Researcher: The target is a putative Se/S carrier protein-like domain-containing protein from Holophagaceae, possibly one domain of it: MLLLATYPSTHAALRAEQRLKAAGFAVDLIPVPRQIRSSCGFCLLVETAGTEGPVRDSGPEGLWTVLDPLPGNPRRRYEPHP

The starting antibody Fv, numbered sequentially along each chain, is: VH: QVQLVQSGAEVKKPGSSVKVSCKASGGSFDDLIISWVRQAPGQGLEWMGWIVPLTGSTNYAQKFQGRVIITADESSNTAYMELNSLKSEDTAVYYCAKLTPYYDGSDGGYNVFILDIWGQGTMVTVSS VL: DIVLTQTPLSLPVSLGDQASISCRSSQSLEDSDVDIYLHWYLQKPGQSPKLLIYKDSKRASGVPDRFSGSGSGTDFTLKISRVEAEDLGVYFCSQVDEKLRTTFGAGTKLELK

This is the structural model for those sequences.
């Protein structure tokens, strides 16, 4: 499952990246997608195997499930993650 | 605000390596993303890659994958770019620059990314 | 990957002329789920590049209003309404993509006739 996590600042996003990588997660630092509002311009794309506790503990201000594009549209979709 | 100061000019022989330094001052090194860009004489700007010094994360341009190594030393606030197996076409000025999410105070938020602060450049000459 | 193509590569002018520089993207910058903008840098002789125009059309701090940027999608233009000696140098368009990778146009040298 692919999650997108947003953070209250650049510093918070980079610290979260550091901690999640140290915990063994595949993490990418990317720009926040246009359909998502965030307090800073960076977010983390995190691959989980259903173990999302460390992602929640990293201090995100928001979480989204990343969904595959619909047929005929190359852009990814994002749904709020409970 | 943050300033980037680079190491001095170097003359190298083909087949050797060069390691250029980029020291950050006037701000936290941990909040920086450092990009490396080169410019051959009379030519344009060519992005080589970047590093997040806090995490060691890198992203390399495909052209330089396998030849470039970008590192950072958090204790000295310094990033490094090493280019291996030098050829004459690697003769260039090498720049470091800060990649910044920019807030313009309008409807754009923090989704604008620019190279806002550049080092002074380091001339690397590769000749036999 | 996005390729930026600048024209012309050399633009000889007289002081006081209007100048226009084009940048074309190999794919629309509007096709990403991330906002991707076109920026312009000026590199004066012997200096590092400096931000001139960001977010397609916004002037960086201290940039005179004789500089204007416009365009969207694939086609972008930088205009100088009245060239001054301090404007001479090489102009680069640039973008940062959804993977935080930077590309540059080849540059346009603004020089005296």
């Amino acid at each position: 499952m692919l999650l997108l996590a947003t953070y209250p600042s650049t510093h918070a996003a980079l610290r979260a990246e550091q901690r999640l990588k140290a915990a063994g997660f595949a993490v990418d630092l990317i720009p926040v997608p246009r359909q998502i509002r965030s307090s800073c311009g960076f977010c983390l794309l995190v691959e989980t195997a259903g173990t999302e506790g460390p992602v929640r503990d990293s201090g995100p201000e928001g979480l989204w499930t990343v969904l595959d594009p619909l047929p005929g549209n190359p852009r990814r979709r994002y749904e709020p993650h409970p | 605000q943050v300033q980037l100061v680079q190491s001095g000019a170097e003359v190298k022989k083909p087949g050797s390596s060069v390691k250029v330094s980029c020291k950050a001052s006037g701000g936290s090194f941990d909040d920086l993303i450092i990009s490396w860009v080169r410019q051959a004489p009379g030519q344009g700007l060519e992005w080589m890659g970047w590093i997040v010094p806090l995490t060691g994360s890198t992203n390399y341009a495909q052209k330089f994958q396998g030849r470039v190594i970008i590192t950072a030393d958090e204790s000295s606030n310094t990033a490094y770019m090493e280019l291996n197996s030098l050829k004459s076409e690697d003769t260039a000025v090498y720049y470091c620059a800060k990649l910044t999410p920019y807030y313009d105070g309008s409807d754009g938020g923090y989704n604008v990314f620019i190279l806002d602060i550049w080092g002074q450049g380091t001339m690397v000459t590769v000749s036999s | 990957d996005i390729v930026l193509t600048q024209t012309p590569l050399s633009l000889p002018v007289s002081l006081g002329d209007q100048a226009s520089i084009s940048c074309r993207s190999s794919q629309s910058l509007e096709d990403s789920d991330v906002d991707i903008y076109l920026h312009w840098y000026l590199q004066k002789p012997g200096q590092s590049p400096k931000l001139l125009i960001y977010k397609d059309s916004k002037r960086a701090s201290g940039v005179p209003d004789r500089f204007s940027g416009s365009g969207s999608g694939t086609d972008f233009t930088l205009k100088i309404s009245r060239v001054e000696a301090e404007d001479l140098g090489v102009y680069f368009c640039s973008q940062v993509d959804e993977k935080l990778r930077t590309t540059f146009g080849a540059g346009t040298k603004l020089e005296l006739k």

Modeller: Every structure and binding outcome here is predicted by computation, and none is measured.

Researcher: The first trial changes heavy T to V at position 55, Y to S at 110 and F to N at 113. What happens?

Modeller: Predicted affinity decreases. In CDR-H2, V55 still rests against target E17 and Q18, though neighbouring heavy S57 loses its hydrogen bond to target K21. In CDR-H3, Y110 covers target S39 and C40, and F113 covers target P31, G41 and F42. S110 makes no lasting contact and N113 only grazes the surface, so losing the two rings is a plausible cause.

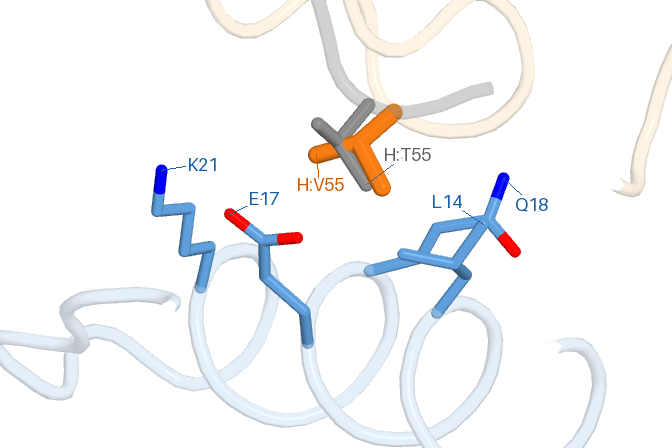
Heavy T to V at position 55, with the old side chain gray, the new one orange and target L14, E17, Q18 and K21 blue. In every panel, a dashed line is a polar contact in that particular model; only those that persist from model to model count as bonds in the text.

Researcher: What about heavy S to W at position 57?

Modeller: This is predicted to weaken binding greatly. The serine hydrogen-bonds to E17 and K21 on the target helix, and with tryptophan no reliable complex emerges. The large ring probably cannot replace a small hydroxyl beside these charged residues.

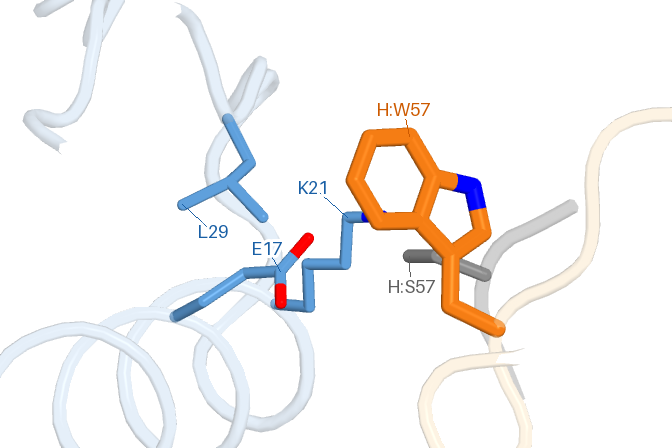
Heavy S to W at position 57, with target E17, K21 and L29.

Researcher: And S to Y at the same position?

Modeller: The modelled interface deteriorates, though less severely. Tyrosine lies against target E17, Q18 and K21 but makes neither of serine's hydrogen bonds. Its hydroxyl sits much farther from the backbone, and the added packing apparently does not compensate.

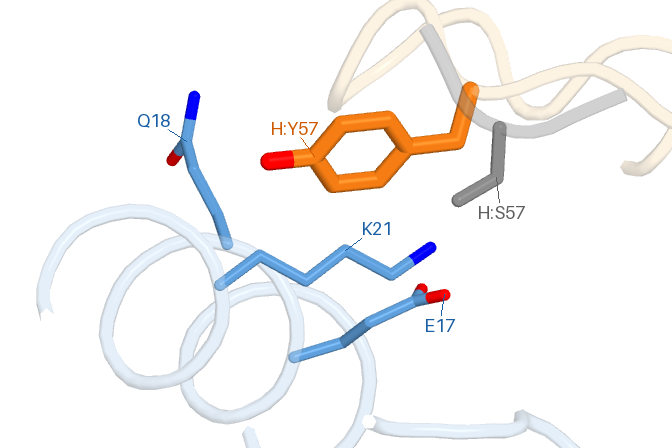
Heavy S to Y at position 57, with target E17, Q18 and K21.

Researcher: Next come heavy F to L at position 113 and light V to K at 34.

Modeller: Predicted affinity decreases sharply. In the baseline, heavy F113 and light V34, in CDR-L1, both touch target P31. The variant has no dependable pose. A smaller side chain and a new charge around that nonpolar proline could each be costly.

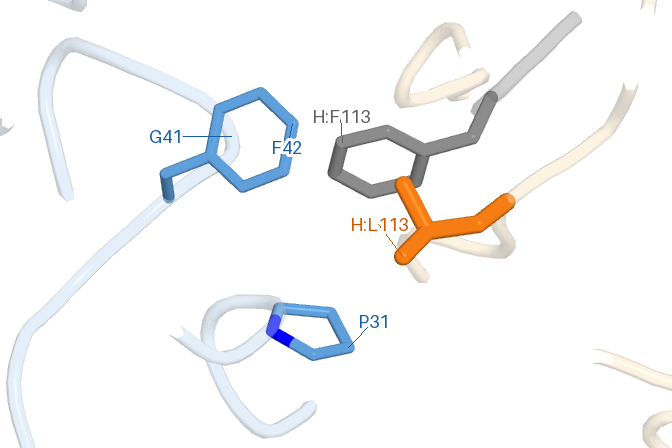
Heavy F to L at position 113, with target P31, G41 and F42.

Researcher: How about heavy G to S at position 105 and G to Y at 109, with light D to N at 97?

Modeller: The modelled interface improves, and this becomes the baseline. Neither CDR-H3 glycine has a steady contact. S105 also has none, while Y109 brushes target V32, P33, R34 and S38. Light 97, in CDR-L3, skims target P31 before and after. Replacing glycines may stiffen the loop, but these faint contacts do not settle the cause.

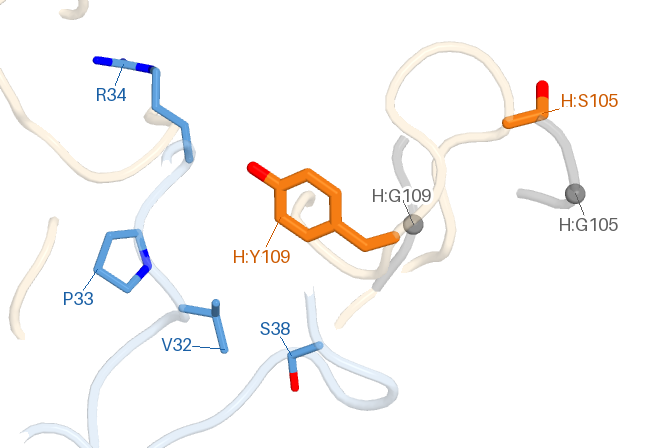
Heavy G to Y at position 109 and G to S at 105, with target V32, P33, R34 and S38.

Researcher: Now take heavy S to W at position 57, heavy F to L at 113 and light E to V at 98.

Modeller: That design is predicted to bind much more weakly. W57 leans on target K21 without serine's hydrogen bonds, and L113 keeps target P31 and F42 but misses G41. Light 98 stays peripheral. Some contacts appear elsewhere, but hydrogen bonds from heavy D31 to target H11 and light S32 to target R34 vanish, suggesting a wider shift.

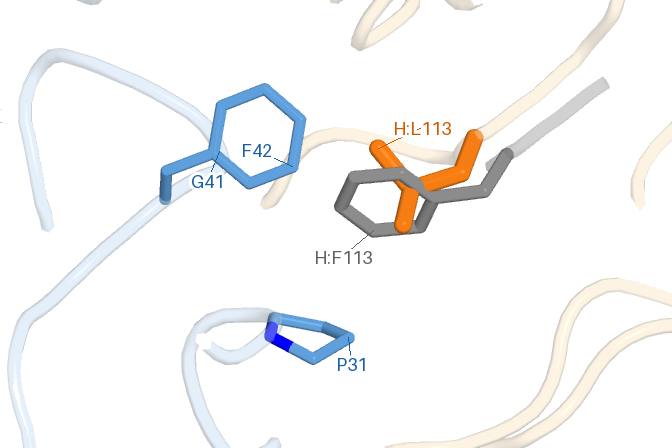
Heavy F to L at position 113, with target P31, G41 and F42.

Researcher: What follows from heavy D to L at position 30, L to H at 54 and Y to H at 110?

Modeller: The modelled interface deteriorates badly. Heavy L54 lies along target L14, R15 and Q18, with a backbone hydrogen bond to Q18, whereas H54 packs only against target H11. L30, in CDR-H1, loses aspartate's faint contacts, and H110 leaves target C40. Leucine likely suits that stretch of helix better than a polar ring, though the replacements are not separated.

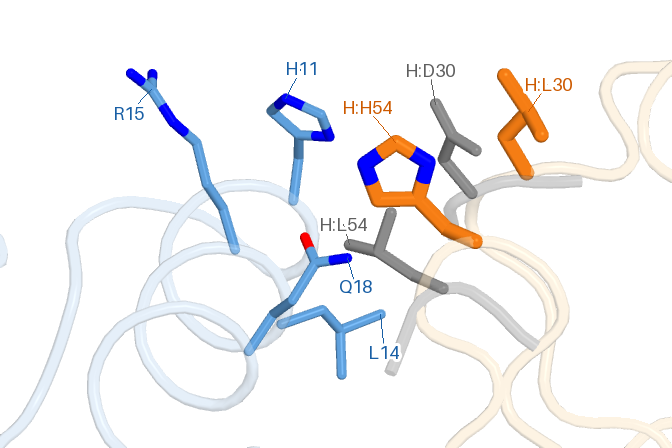
Heavy L to H at position 54 and D to L at 30, with target H11, L14, R15 and Q18.

Researcher: What does heavy T to R at position 55 do alone?

Modeller: It is predicted to weaken binding severely. Threonine fits against target E17 and Q18, and arginine yields no trustworthy pose. Although its charge could complement E17, the side chain may be too long for this spot.

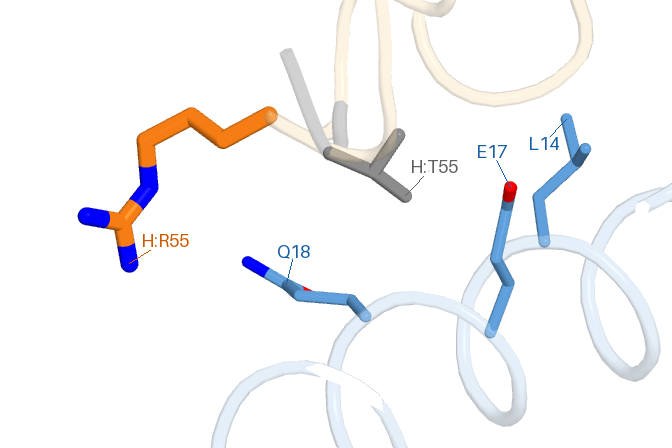
Heavy T to R at position 55, with target L14, E17 and Q18.

Researcher: On the light chain, consider E to Q at position 98 and L to H at 100.

Modeller: Predicted affinity decreases steeply. Light E98 hardly meets the target, but L100, also in CDR-L3, sits on the hydrophobic strand residues L29, I30, P31 and F42. The variant has no convincing bound arrangement. I suspect the polar histidine, given how much nonpolar surface the leucine covers.

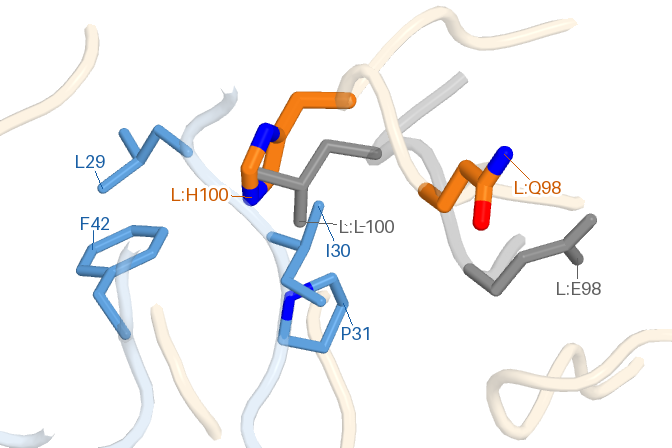
Light L to H at position 100 and E to Q at 98, with target L29, I30, P31 and F42.

Researcher: The next trial has heavy P to A at position 101 and D to S at 107.

Modeller: The pair is predicted to strengthen binding and is carried forward. Alanine packs against target F42 just as proline does, and position 107 has no steady contact in either form. The contacts leave the gain unexplained, though releasing proline's backbone constraint or removing a charge might help CDR-H3 settle.

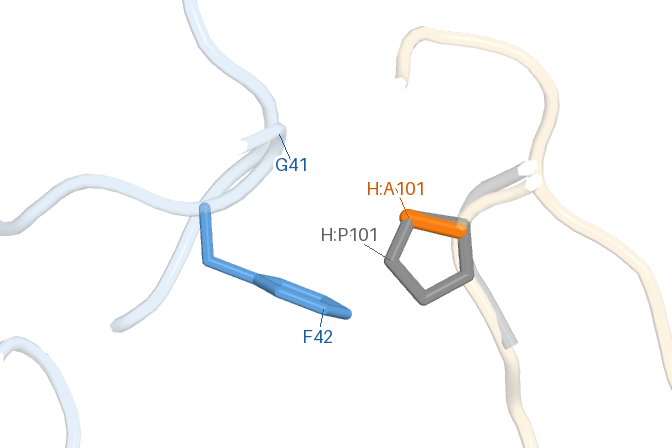
Heavy P to A at position 101, with target G41 and F42.

Researcher: What about S to T at both heavy positions 57 and 107?

Modeller: Predicted affinity decreases substantially. T57 keeps the hydrogen bonds to target E17 and K21 and adds packing on E17, while 107 still makes no stable contact. However, heavy D30 loses the salt bridge it makes to target R15 in this baseline, heavy D31 loses packing on target H11, and heavy L54 on target Q18. An extra methyl group may nudge the loops along the helix.

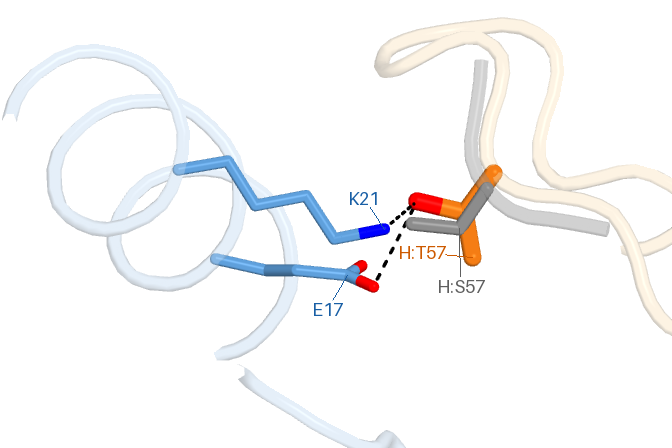
Heavy S to T at position 57, with target E17 and K21.

Researcher: Suppose the heavy chain gets D to E at position 30, D to N at 31 and T to Q at 55.

Modeller: It is predicted to bind far more weakly. E30 keeps the charge but loses the salt bridge to target R15, while N31 preserves the contacts with target H11. Q55 adds a hydrogen bond to target E17, but heavy S57 loses its own to target K21. The longer side chains may spoil the spacing.

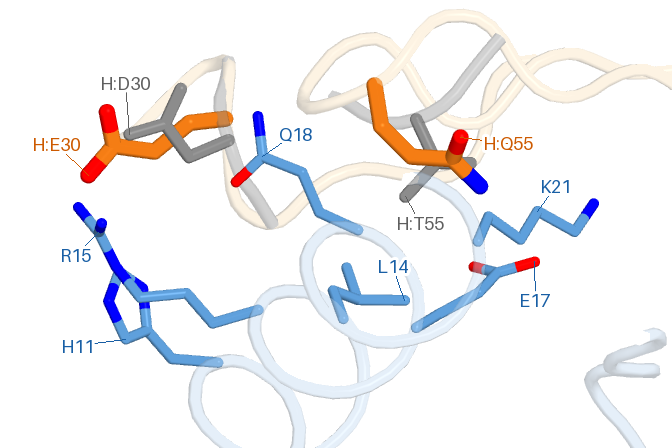
Heavy T to Q at position 55 and D to E at 30, with target H11, L14, R15, E17, Q18 and K21.

Researcher: And heavy S to T at position 57, F to H at 113 and I to A at 114?

Modeller: The modelled interface deteriorates. T57 bonds to target K21 but only packs against E17. H113 stays on target P31 and F42 and hydrogen-bonds to the G41 backbone, and position 114 has no steady contact either way. Heavy Y109 gains a bond to the target R34 backbone, but heavy D30 and D31 lose their polar links to target R15 and H11. The losses along the helix may outweigh the gains.

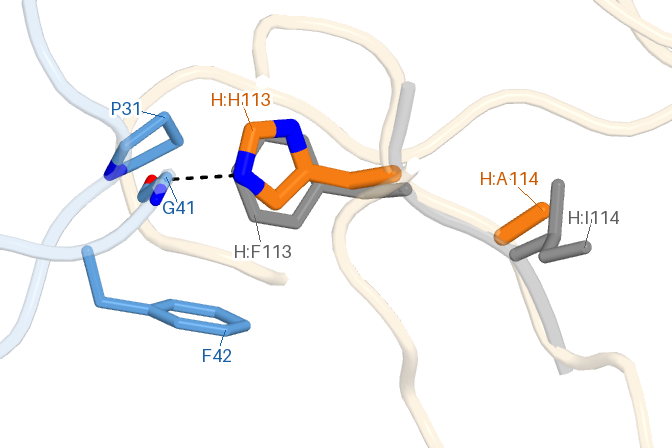
Heavy F to H at position 113 and I to A at 114, with target P31, G41 and F42.

Researcher: What of heavy T to S at position 55?

Modeller: Predicted affinity increases, making this the baseline. Serine retains the packing against target E17 and Q18 and adds a hydrogen bond to E17. Dropping the methyl group probably lets the hydroxyl turn toward the carboxylate. Glutamine makes that bond too, in a design that fares poorly, so small size may matter as well.

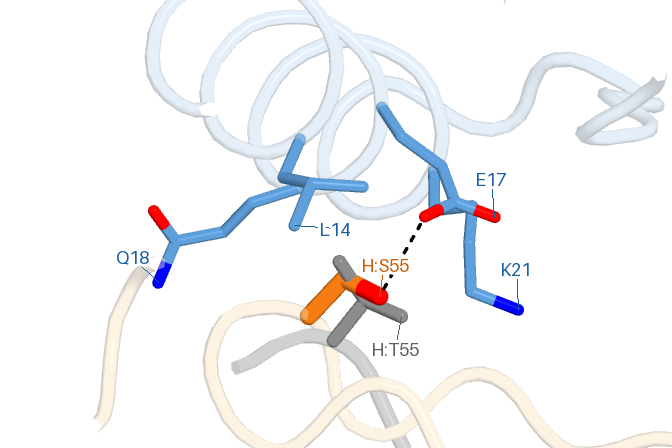
Heavy T to S at position 55, with target L14, E17, Q18 and K21.

Researcher: Next are heavy Y to G at position 109, light I to Y at 36 and light L to R at 100.

Modeller: Together they are predicted to weaken binding greatly. In this baseline heavy Y109 packs against and hydrogen-bonds to target R37, and glycine does neither. Light R100 bonds to the target L29 backbone but abandons I30, P31 and F42, consistent with a charge suiting that patch poorly. Light 36 makes no steady contact in either form. Heavy S55 and S57 also lose their bonds to target E17.

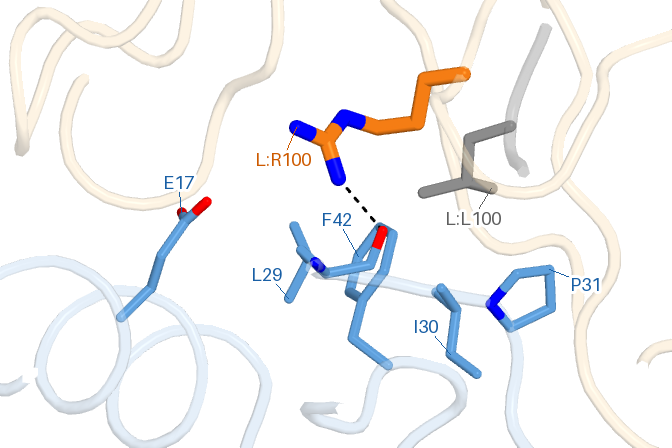
Light L to R at position 100, with target E17, L29, I30, P31 and F42.

Researcher: How do light S to W at position 32 and E to I at 98 fare?

Modeller: Predicted affinity is essentially unchanged, so the baseline stays. Light 32 bonds to target R34 through its backbone, which tryptophan can also do, and 98 remains marginal. Light D33 gains a salt bridge to target R76 while heavy Y109 loses its bond to target R37, perhaps an even trade.

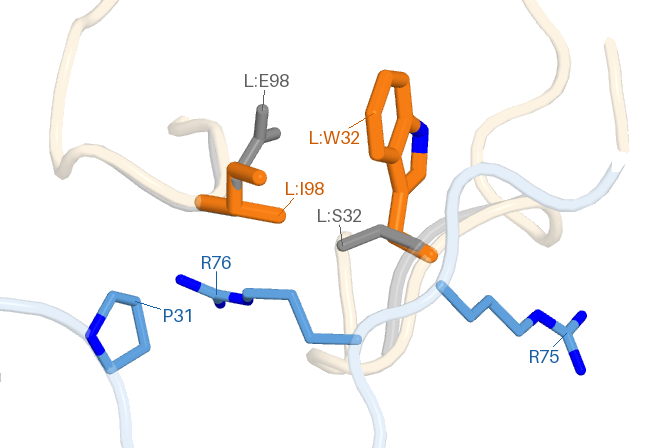
Light S to W at position 32 and E to I at 98, with target P31, R75 and R76.

Researcher: Consider heavy S to P at position 55, heavy F to L at 113 and light L to N at 100.

Modeller: The modelled interface deteriorates drastically, leaving no credible pose. Proline lacks the hydroxyl that bonds to target E17, and the other replacements shrink one side chain and make another polar over target P31 and F42. Any of these could contribute.

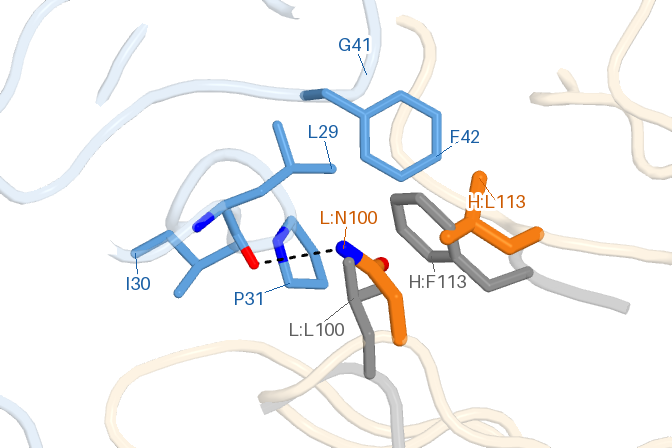
Light L to N at position 100 and heavy F to L at 113, with target L29, I30, P31, G41 and F42.

Researcher: And heavy D to H at position 31?

Modeller: Predicted affinity holds about level, and the replacement is not kept. Aspartate hydrogen-bonds to target H11, whereas histidine packs against it. One kind of contact seems able to substitute for the other here.

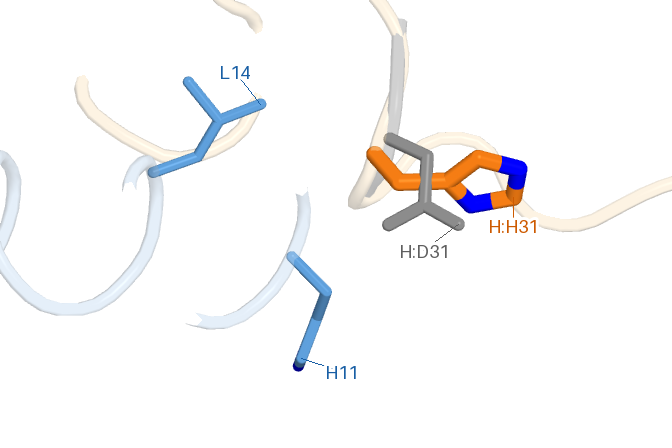
Heavy D to H at position 31, with target H11 and L14.

Researcher: Which design is best overall?

Modeller: The one with heavy T to S at position 55, P to A at 101, G to S at 105, D to S at 107 and G to Y at 109, plus light D to N at 97. It is predicted to bind much more tightly than the start, with a confidently modelled interface.

Its sequence is: VH: QVQLVQSGAEVKKPGSSVKVSCKASGGSFDDLIISWVRQAPGQGLEWMGWIVPLSGSTNYAQKFQGRVIITADESSNTAYMELNSLKSEDTAVYYCAKLTAYYDSSSGYYNVFILDIWGQGTMVTVSS VL: DIVLTQTPLSLPVSLGDQASISCRSSQSLEDSDVDIYLHWYLQKPGQSPKLLIYKDSKRASGVPDRFSGSGSGTDFTLKISRVEAEDLGVYFCSQVNEKLRTTFGAGTKLELK

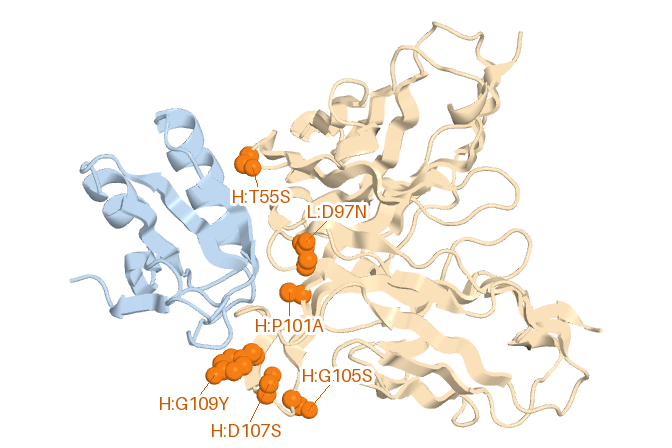
The whole final complex, with the target pale blue, the binder pale orange and side chains that differ from the start as orange spheres.

Researcher: So what does this target want from a binder?

Modeller: Along the helix, the predictions favor nonpolar heavy V52 and L54 against target L14, and small hydroxyls at heavy 55 and 57 facing target E17. Serine does best at both, and arginine at 55 or an aromatic at 57 is costly even alone.

On the patch around target P31 and F42, they favor hydrophobic cover from light L100 and heavy F113, supported by heavy I33, heavy A101 and light V34. Every design that replaces L100 or F113 fares worse, though always with other changes present, so polar or smaller residues there are best avoided.

At the target's loops, the favored design sets heavy Y109 against R37 and heavy Y110 against C40, while light D33 and D35 hold R34 through a backbone bond and a salt bridge. Light 32, light 98 and heavy 31 appear more tolerant, but the replacements that leave predicted affinity intact there do not increase it.